# Substitutions in a nanobody against a peroxiredoxin

The starting design was a 118-residue nanobody, modeled against a peroxiredoxin from Pseudomonadota. It sat across the ends of two target helices and the adjoining loops. Everything described here, structures and outcomes alike, came from prediction and may not reflect real binding.

Target sequence: MPGVRGLTIVVASTDAERFGSACTLASAHAALGGRTRLYLHDAAVRVLTAEHRLLATAQELGVAVIACQTGLAAQGVALPAGTEGGGMVSLLADLGDDRLIVV

Starting nanobody: QVQLQESGGGLVQAGGSLRLSCAASGTTSGVVLTGWYRQAPGKEREFVATISRGGIAYYADSVKGRFTISRDNAKNTVYLQMNSLKPEDTAVYYCAVIYNGVYRTHYWGQGTQVTVSS

Structure prediction before any mutation:
């Protein structure tokens, strides 16, 4: 369906409540059929070290989860199956007409 | 290519129920969401409900509590149970599937008319 613009969400903090909100927003946007990307910047990659119900829900709805490569290295976090490695430059290069927000 | 066949529409009195079906055939392996949208005359198409492969469902606020989306994976069929129907629910109901990918491609059925009389 035309009319649903993509959404790219940059998770820039380690705050658990903000991360839950980012996942909820991503899931709602994906449920409406929109392309949805969730980029874990820097230390935010640490959310990948444990199970997270809202993140798992977002992934089931087709939200692309992208982890900062520099963040993964700095935090010693292995990239889980179903998650991509990436960086801010490649994220923006592929942005197109997505809405971009920072949480 | 996926092909979608909607059925189950019709005329019903307010307060009544209908069950819509969306049977999918063809290439379904990349589908992440199957959902229902509706379009009333003179209005834009609006979201009604969607369901993931694993059964996670989302609803528009206007139908929450009255409509239930479900799926039968063996039949590649998604259902919309519509209870407590109101005249405001009158619309053409479209099934849509969404493929995962760079540009989440949508495929639409032809629609089925639902008319709720007062």
């Amino acid at each position: 369906m035309p009319g649903v613009r993509g959404l790219t969400i940059v998770v820039a903090s380690t705050d658990a409540e903000r991360f839950g909100s980012a996942c909820t927003l991503a899931s709602a946007h994906a449920a409406l059929g929109g392309r949805t990307r969730l980029y874990l910047h820097d230390a935010a990659v640490r959310v990948l070290t444990a199970e997270h119900r809202l993140l798992a829900t977002a992934q089931e709805l087709g939200v692309a989860v992208i982890a900062c490569q520099t963040g993964l290295a700095a935090q010693g976090v292995a990239l889980p199956a179903g998650t991509e490695g990436g960086g801010m430059v490649s994220l923006l290069a592929d942005l197109g007409d997505d809405r971009l927000i920072v949480v | 290519q996926v092909q979608l066949q909607e059925s189950g529409g019709g005329l019903v009195q307010a307060g009544g129920s209908l069950r819509l079906s969306c049977a999918a055939s063809g290439t379904t392996s990349g589908v992440v969401l199957t959902g229902w949208y509706r379009q009333a005359p003179g209005k834009e198409r609006e979201f009604v409900a969607t369901i993931s492969r694993g059964g996670i469902a989302y609803y528009a606020d206007s139908v929450k509590g009255r409509f239930t989306i479900s799926r039968d994976n063996a039949k590649n069929t998604v259902y919309l149970q519509m209870n407590s129907l109101k005249p405001e629910d009158t619309a053409v109901y479209y099934c849509a599937v969404i493929y995962n990918g760079v540009y989440r491609t949508h495929y639409w059925g032809q629609g089925t008319q639902v008319t709720v009389s007062s």

Numbering is sequential along each chain, with no antibody scheme applied. The binder's CDR2 covered the target's Ala31, Thr57, Glu60 and Leu61, while CDR3 lay along the target's Gly33 to Arg35 loop. Framework residues reached the target's Met1 and Leu32. Each trial was built on, and compared with, the best design up to that point, called the parent.

## CDR1 and CDR3 at the helix ends

Trial 1 was L33Y, at a binder leucine that only grazed the target's Ala30, Ala31 and Leu61. It appeared to impair predicted binding severely, and the variant could not be placed reliably. The space between the helices may have been too tight for a tyrosine ring.

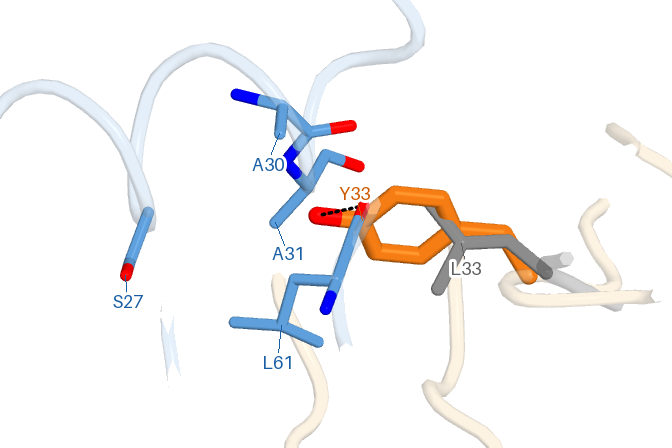
L33Y near the target's Ala30, Ala31 and Leu61, with the old side chain gray, the new one orange and target residues blue. Throughout, dashed lines are the polar contacts of just the one model drawn; a bond that most other predictions lack is treated as absent in the text.

Trial 2 was R104L. The binder's Arg104 had hydrogen-bonded to the backbone of the target's Gly34, Leu61 and Gly62 and rested against Arg35. The substitution greatly weakened the modeled interaction, leaving no dependable pose. Helix ends expose backbone carbonyls, which a leucine side chain cannot hydrogen-bond to.

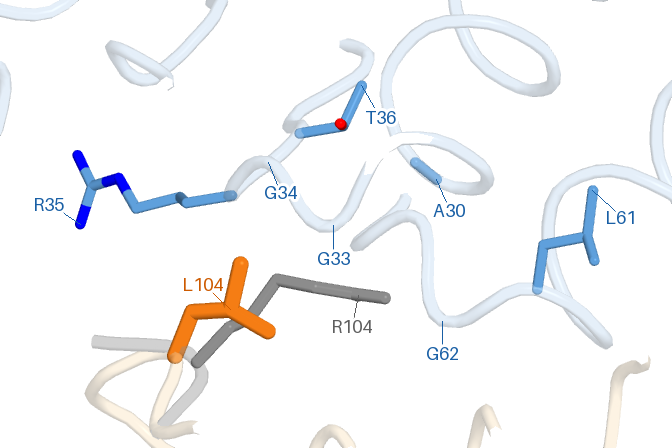
R104L laid onto the parent's pose, near the target's Gly34, Arg35, Leu61 and Gly62.

## CDR2 around the target's Glu60

Trial 3, S52T, replaced a binder serine that lay against the target's Glu60 and hydrogen-bonded to it. The variant likely ranked far below the parent as a binder, and its placement was uncertain. Threonine keeps the hydroxyl, so lost chemistry was no explanation. Its extra methyl may have been awkward in this particular parent.

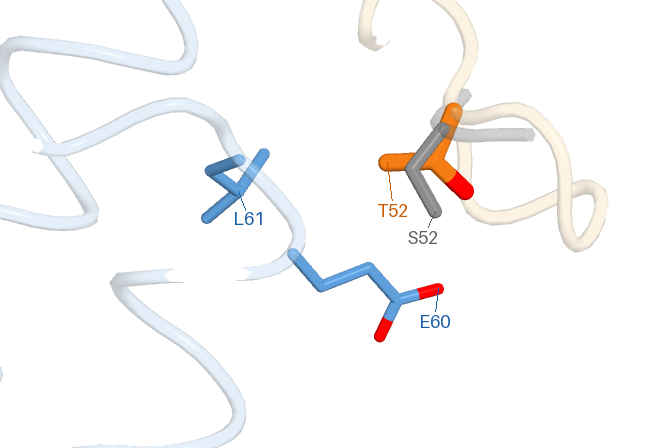
S52T beside the target's Glu60 and Leu61.

Trial 4 modeled I56N, where the binder's isoleucine had leaned on the target's Thr57 and Glu60. Predicted binding fell sharply, and no convincing complex emerged. A polar amide was probably a poor cover for the carbon-rich parts of those side chains.

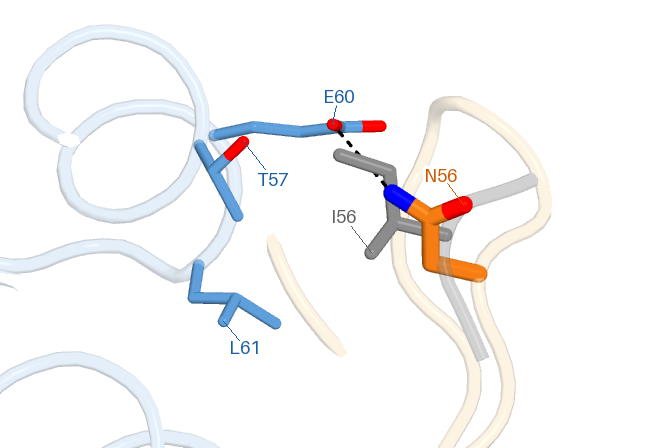
I56N facing the target's Thr57, Glu60 and Leu61.

Trial 5 was S52R, again replacing the binder serine bonded to the target's Glu60. It weakened the predicted interaction greatly, with no trustworthy pose. Arginine can pair with glutamate, but it was presumably too long for a spot already within a serine's reach.

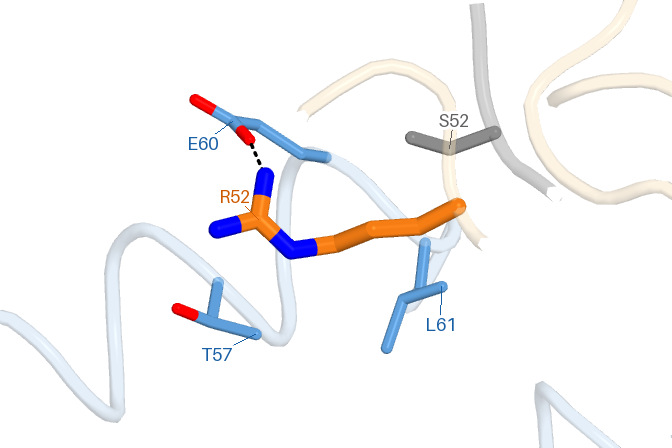
S52R near the target's Thr57, Glu60 and Leu61.

## Hydrogen bonds to the target backbone

Trial 6, R104N, replaced the binder arginine that linked the backbones of the target's Gly34, Leu61 and Gly62. The variant was predicted to rank far below the parent and did not dock convincingly. Asparagine can donate hydrogen bonds, but probably lacked the reach and charge to bridge both helix ends.

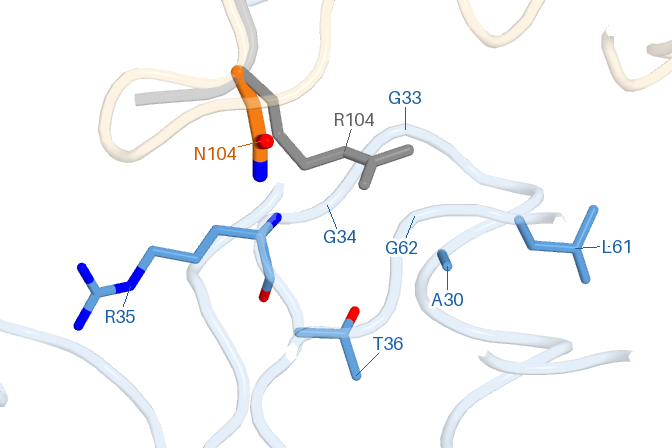
R104N laid onto the parent's pose, near the target's Gly34, Leu61 and Gly62.

Trial 7 modeled V32N, at a CDR1 valine with no consistent target contact. It appeared to enhance predicted binding and became the parent. The binder's Asn32 hydrogen-bonded to the backbone of the target's Glu60, which likely explained the gain. The binder's Leu33 also settled against the target's Leu61, and its Val102 against Arg35, although its His106 lost contact with Met1.

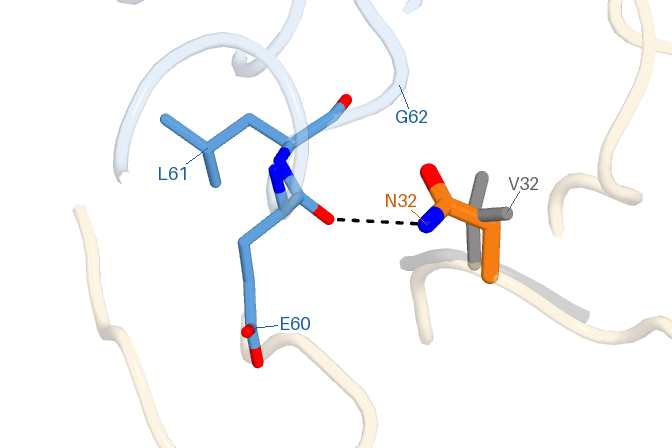
V32N beside the target's Glu60, Leu61 and Gly62.

## The patch around the target's Ala31

Trial 8 was Y58V. In this parent, the binder's Tyr58 lay against the target's Ala28 and Ala31. The substitution strengthened the modeled interaction and was carried forward. Val58 touched the target's Ala31 and Leu61, suggesting that a compact hydrophobic group fitted well between the helices. Elsewhere, the binder's Tyr37 gained contact with the target's Met1, while its Val102 eased away from Arg35.

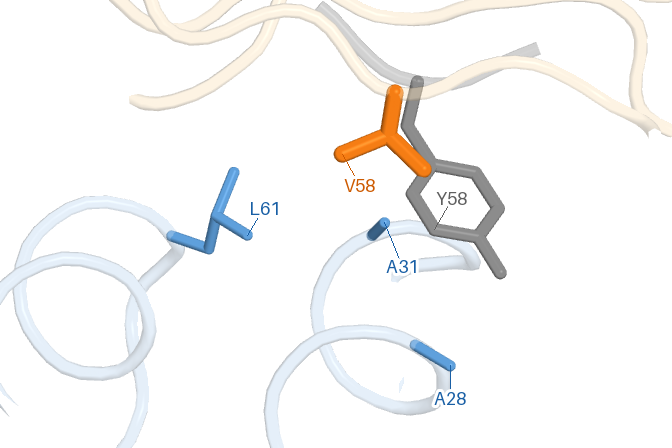
Y58V near the target's Ala28, Ala31 and Leu61.

Trial 9 combined N32V/V58Y/H106F. The binder's Asn32 and His106 had bonded to the backbone of the target's Glu60 and Leu32, respectively, and its Val58 had touched Ala31 and Leu61. The variant likely ranked below the parent as a binder.

Both hydrogen bonds disappeared. Val32 only brushed the target's Glu60 and Leu61, Tyr58 met Ser27, Ala31 and Leu61, and Phe106 met Met1 and Gly33. Reverting both earlier gains could have explained the drop, so phenylalanine's own effect remained unknown.

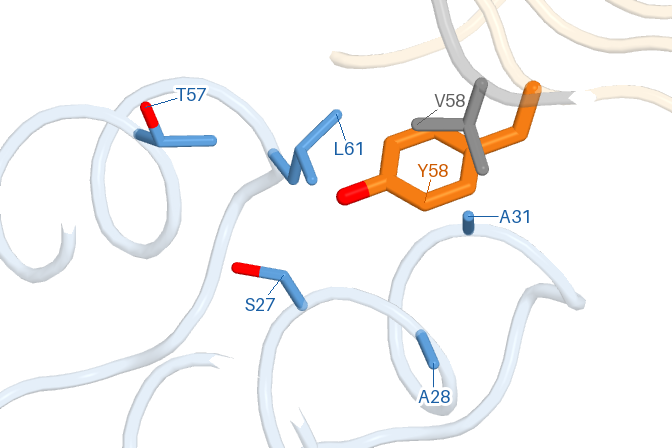
V58Y near the target's Ser27, Ala31 and Leu61.

## CDR3 along the target's glycine loop

Trial 10 modeled N100S/V102P/H106R. The binder's Asn100 had no lasting target contact, its Val102 skimmed the target's Arg35, and its His106 bonded to the backbone of the target's Leu32. The set appeared to enhance predicted binding and became the parent.

Ser100, Pro102 and Arg106 repeated their predecessors' contact pattern, and the binder's framework Arg45 newly touched the target's Met1. Proline might have stiffened the loop, but the contacts explained little, and no single substitution could be credited.

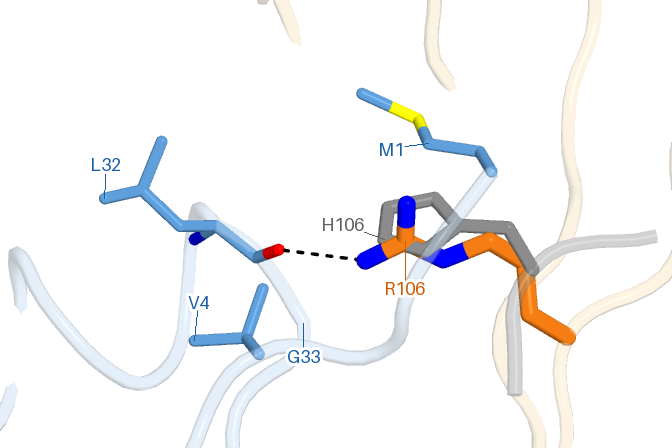
H106R near the target's Met1, Val4, Leu32 and Gly33.

## The rim around the target's Glu60 and Leu61

Trial 11 was S52T/R53W/G54R. All three binder positions had faced the target's Glu60: Ser52 touched and hydrogen-bonded to it, Arg53 grazed it, and Gly54 bonded to it through its backbone. The combination left the predicted interaction about the same and was not kept.

Thr52 retained the hydrogen bond and also touched the target's Leu61, Trp53 made no stable contact, and Arg54 lay against Glu60 without the backbone bond. The binder's Arg104 lost its bond to the target's Gly34. Unlike in trial 3, threonine was tolerated, perhaps because of the changed parent or the accompanying substitutions.

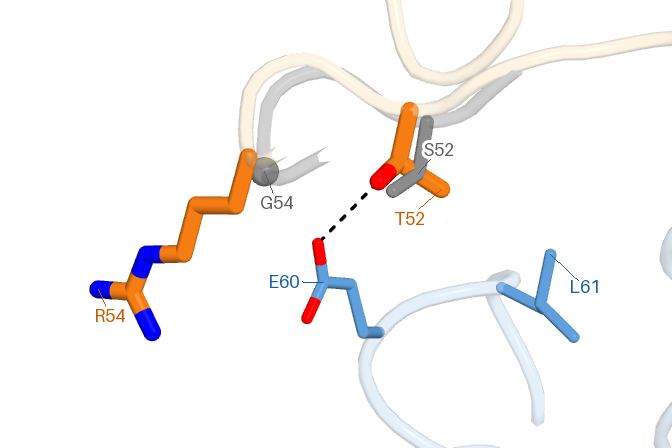
S52T and G54R beside the target's Glu60 and Leu61.

Trial 12, N32Y, replaced the binder asparagine bonded to the backbone of the target's Glu60. The variant likely ranked far below the parent as a binder. Tyr32 lay against the target's Leu61 and Gly62 without that bond. The binder's Arg104 gained a backbone bond to the target's Gly62 but lost those to Ala30 and Gly34, so the ring may have crowded it out of position.

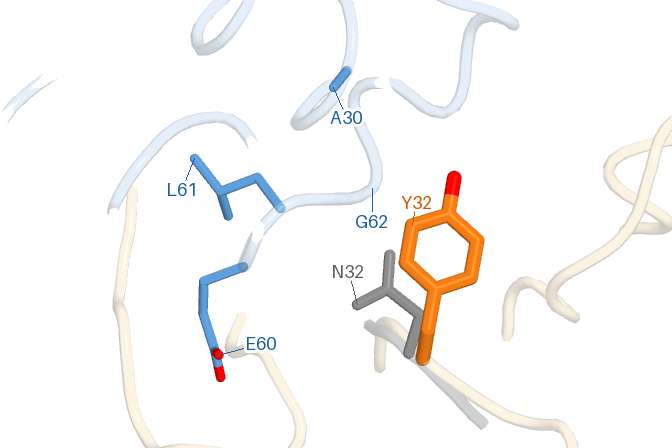
N32Y near the target's Ala30, Glu60, Leu61 and Gly62.

Trial 13 modeled V58L, at the binder valine touching the target's Ala31 and Leu61. It appeared to impair predicted binding. Leucine touched the same residues, so contacts alone did not explain the loss. Given the tyrosine result, the site probably preferred a small side chain, and valine's beta branching may also have suited the binder's strand.

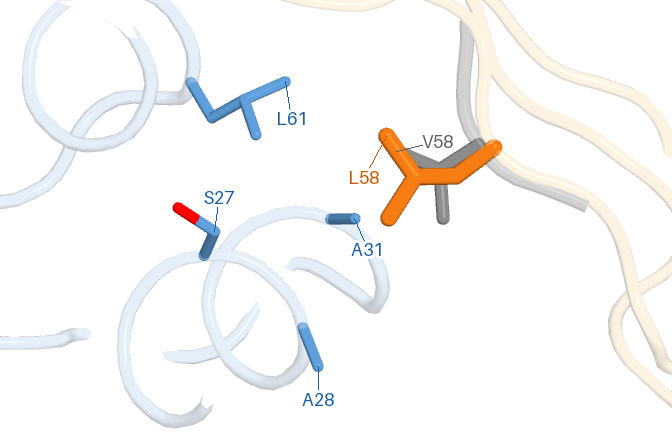
V58L near the target's Ala31 and Leu61.

Trial 14 was G54R alone, at the binder glycine whose backbone bonded to the target's Glu60. It left the modeled interaction essentially unchanged, and the parent stayed. Arg54 kept that bond and added side-chain contact with Glu60, while the binder's Arg104 gained a backbone bond to the target's Gly33. A charge at this rim may have been too exposed to water to contribute much.

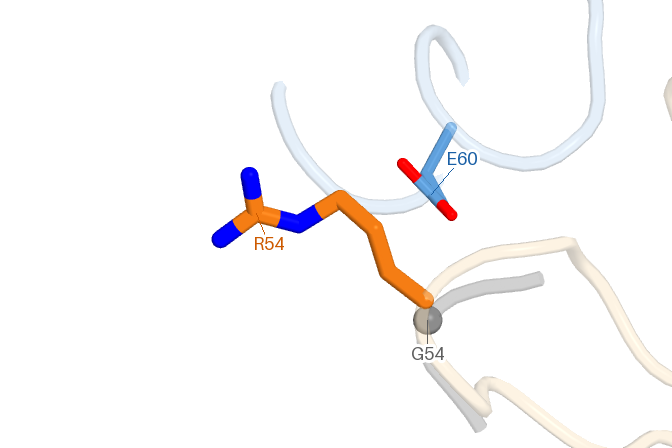
G54R beside the target's Glu60.

## CDR3 beside the target's Arg35

Trial 15 was R104S. The binder's Arg104 now bonded to the backbone of the target's Ala30, Gly34 and Leu61 and lay against Gly34 and Arg35. The variant was predicted to rank far below the parent.

Ser104 still touched the target's Gly34 and Arg35, but bonded only to the Gly33 backbone. The binder's Asn32 switched its bond from the target's Glu60 to Leu61, and its Tyr37 lost Met1. Like leucine and asparagine, serine apparently could not tie the two helix ends together.

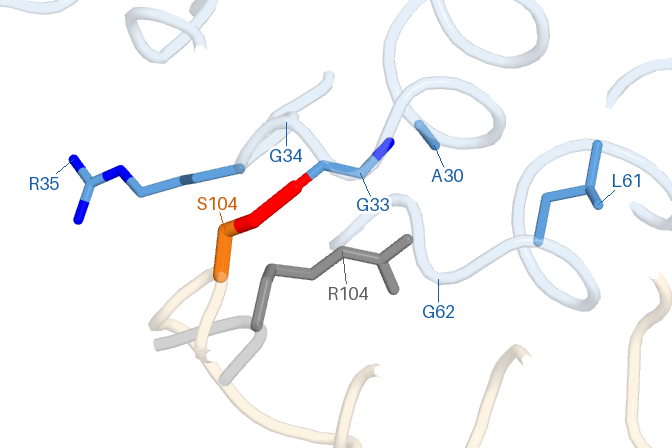
R104S near the target's Ala30, Gly33, Gly34, Arg35 and Leu61.

Trial 16 modeled P102D, at a binder proline in only glancing contact with the target's Arg35. It appeared to impair predicted binding severely, and no reliable pose was found. The nearby positive charge evidently did not compensate. Since both valine and proline had been tolerated, aspartate may have disturbed the loop or diverted the binder's Arg104, though no contacts were available to show this.

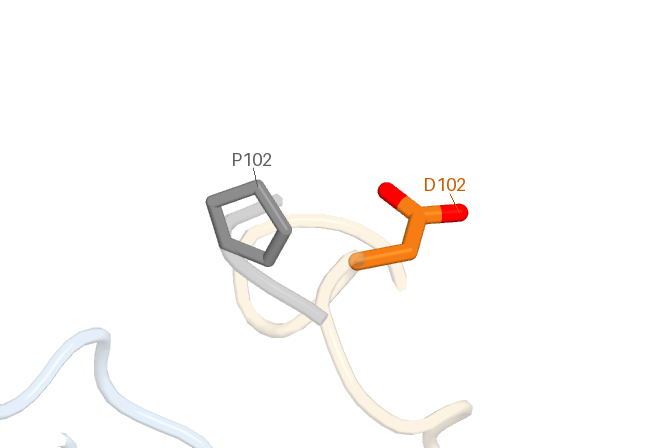
P102D laid onto the parent's pose, with no target residue close enough to be drawn.

## What the target wants from a binder

The best design was that of trial 10, carrying V32N/Y58V/N100S/V102P/H106R. It was predicted to bind far better than the start, with moderate confidence in the modeled interface.

Final nanobody: QVQLQESGGGLVQAGGSLRLSCAASGTTSGVNLTGWYRQAPGKEREFVATISRGGIAVYADSVKGRFTISRDNAKNTVYLQMNSLKPEDTAVYYCAVIYSGPYRTRYWGQGTQVTVSS

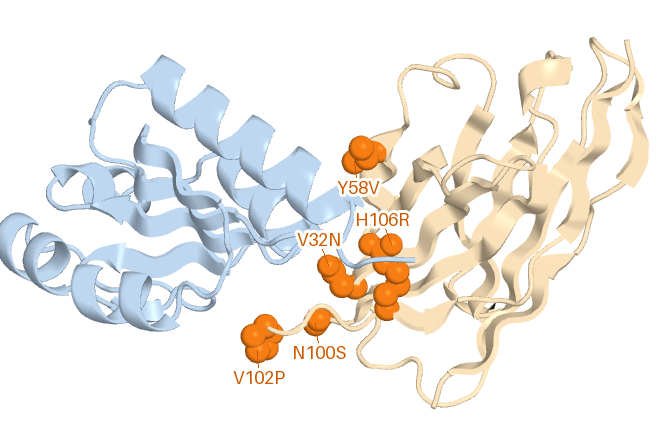
The whole final complex, with the target pale blue, the binder pale orange and side chains that differ from the start as orange spheres.

The predictions favored hydrogen-bond donors aimed at the backbone of the target's helix ends. On the binder, that meant a long arginine at 104 bridging the target's Ala30, Gly34 and Leu61, and a compact asparagine at 32 reaching Glu60. The binder's Arg106 bonded to the target's Leu32, though its benefit was never isolated.

Over the target's Ala31, Thr57 and Leu61, the predictions favored modestly sized aliphatic side chains: the binder's Leu33, Ile56 and Val58. Binder position 52 suited a small hydroxyl directed at the target's Glu60, with serine the safer choice. The binder's Tyr37, Arg45, Phe47, Thr50, Ile98 and Trp108 also made contacts but went untested.

The predictions disfavored tyrosine at binder position 32 or 33, larger side chains at 58, asparagine at 56, aspartate at 102, and every tested replacement of Arg104. Opposite charge alone brought no predicted gain, since arginine near the target's Glu60 was neutral at binder position 54 and very costly at 52.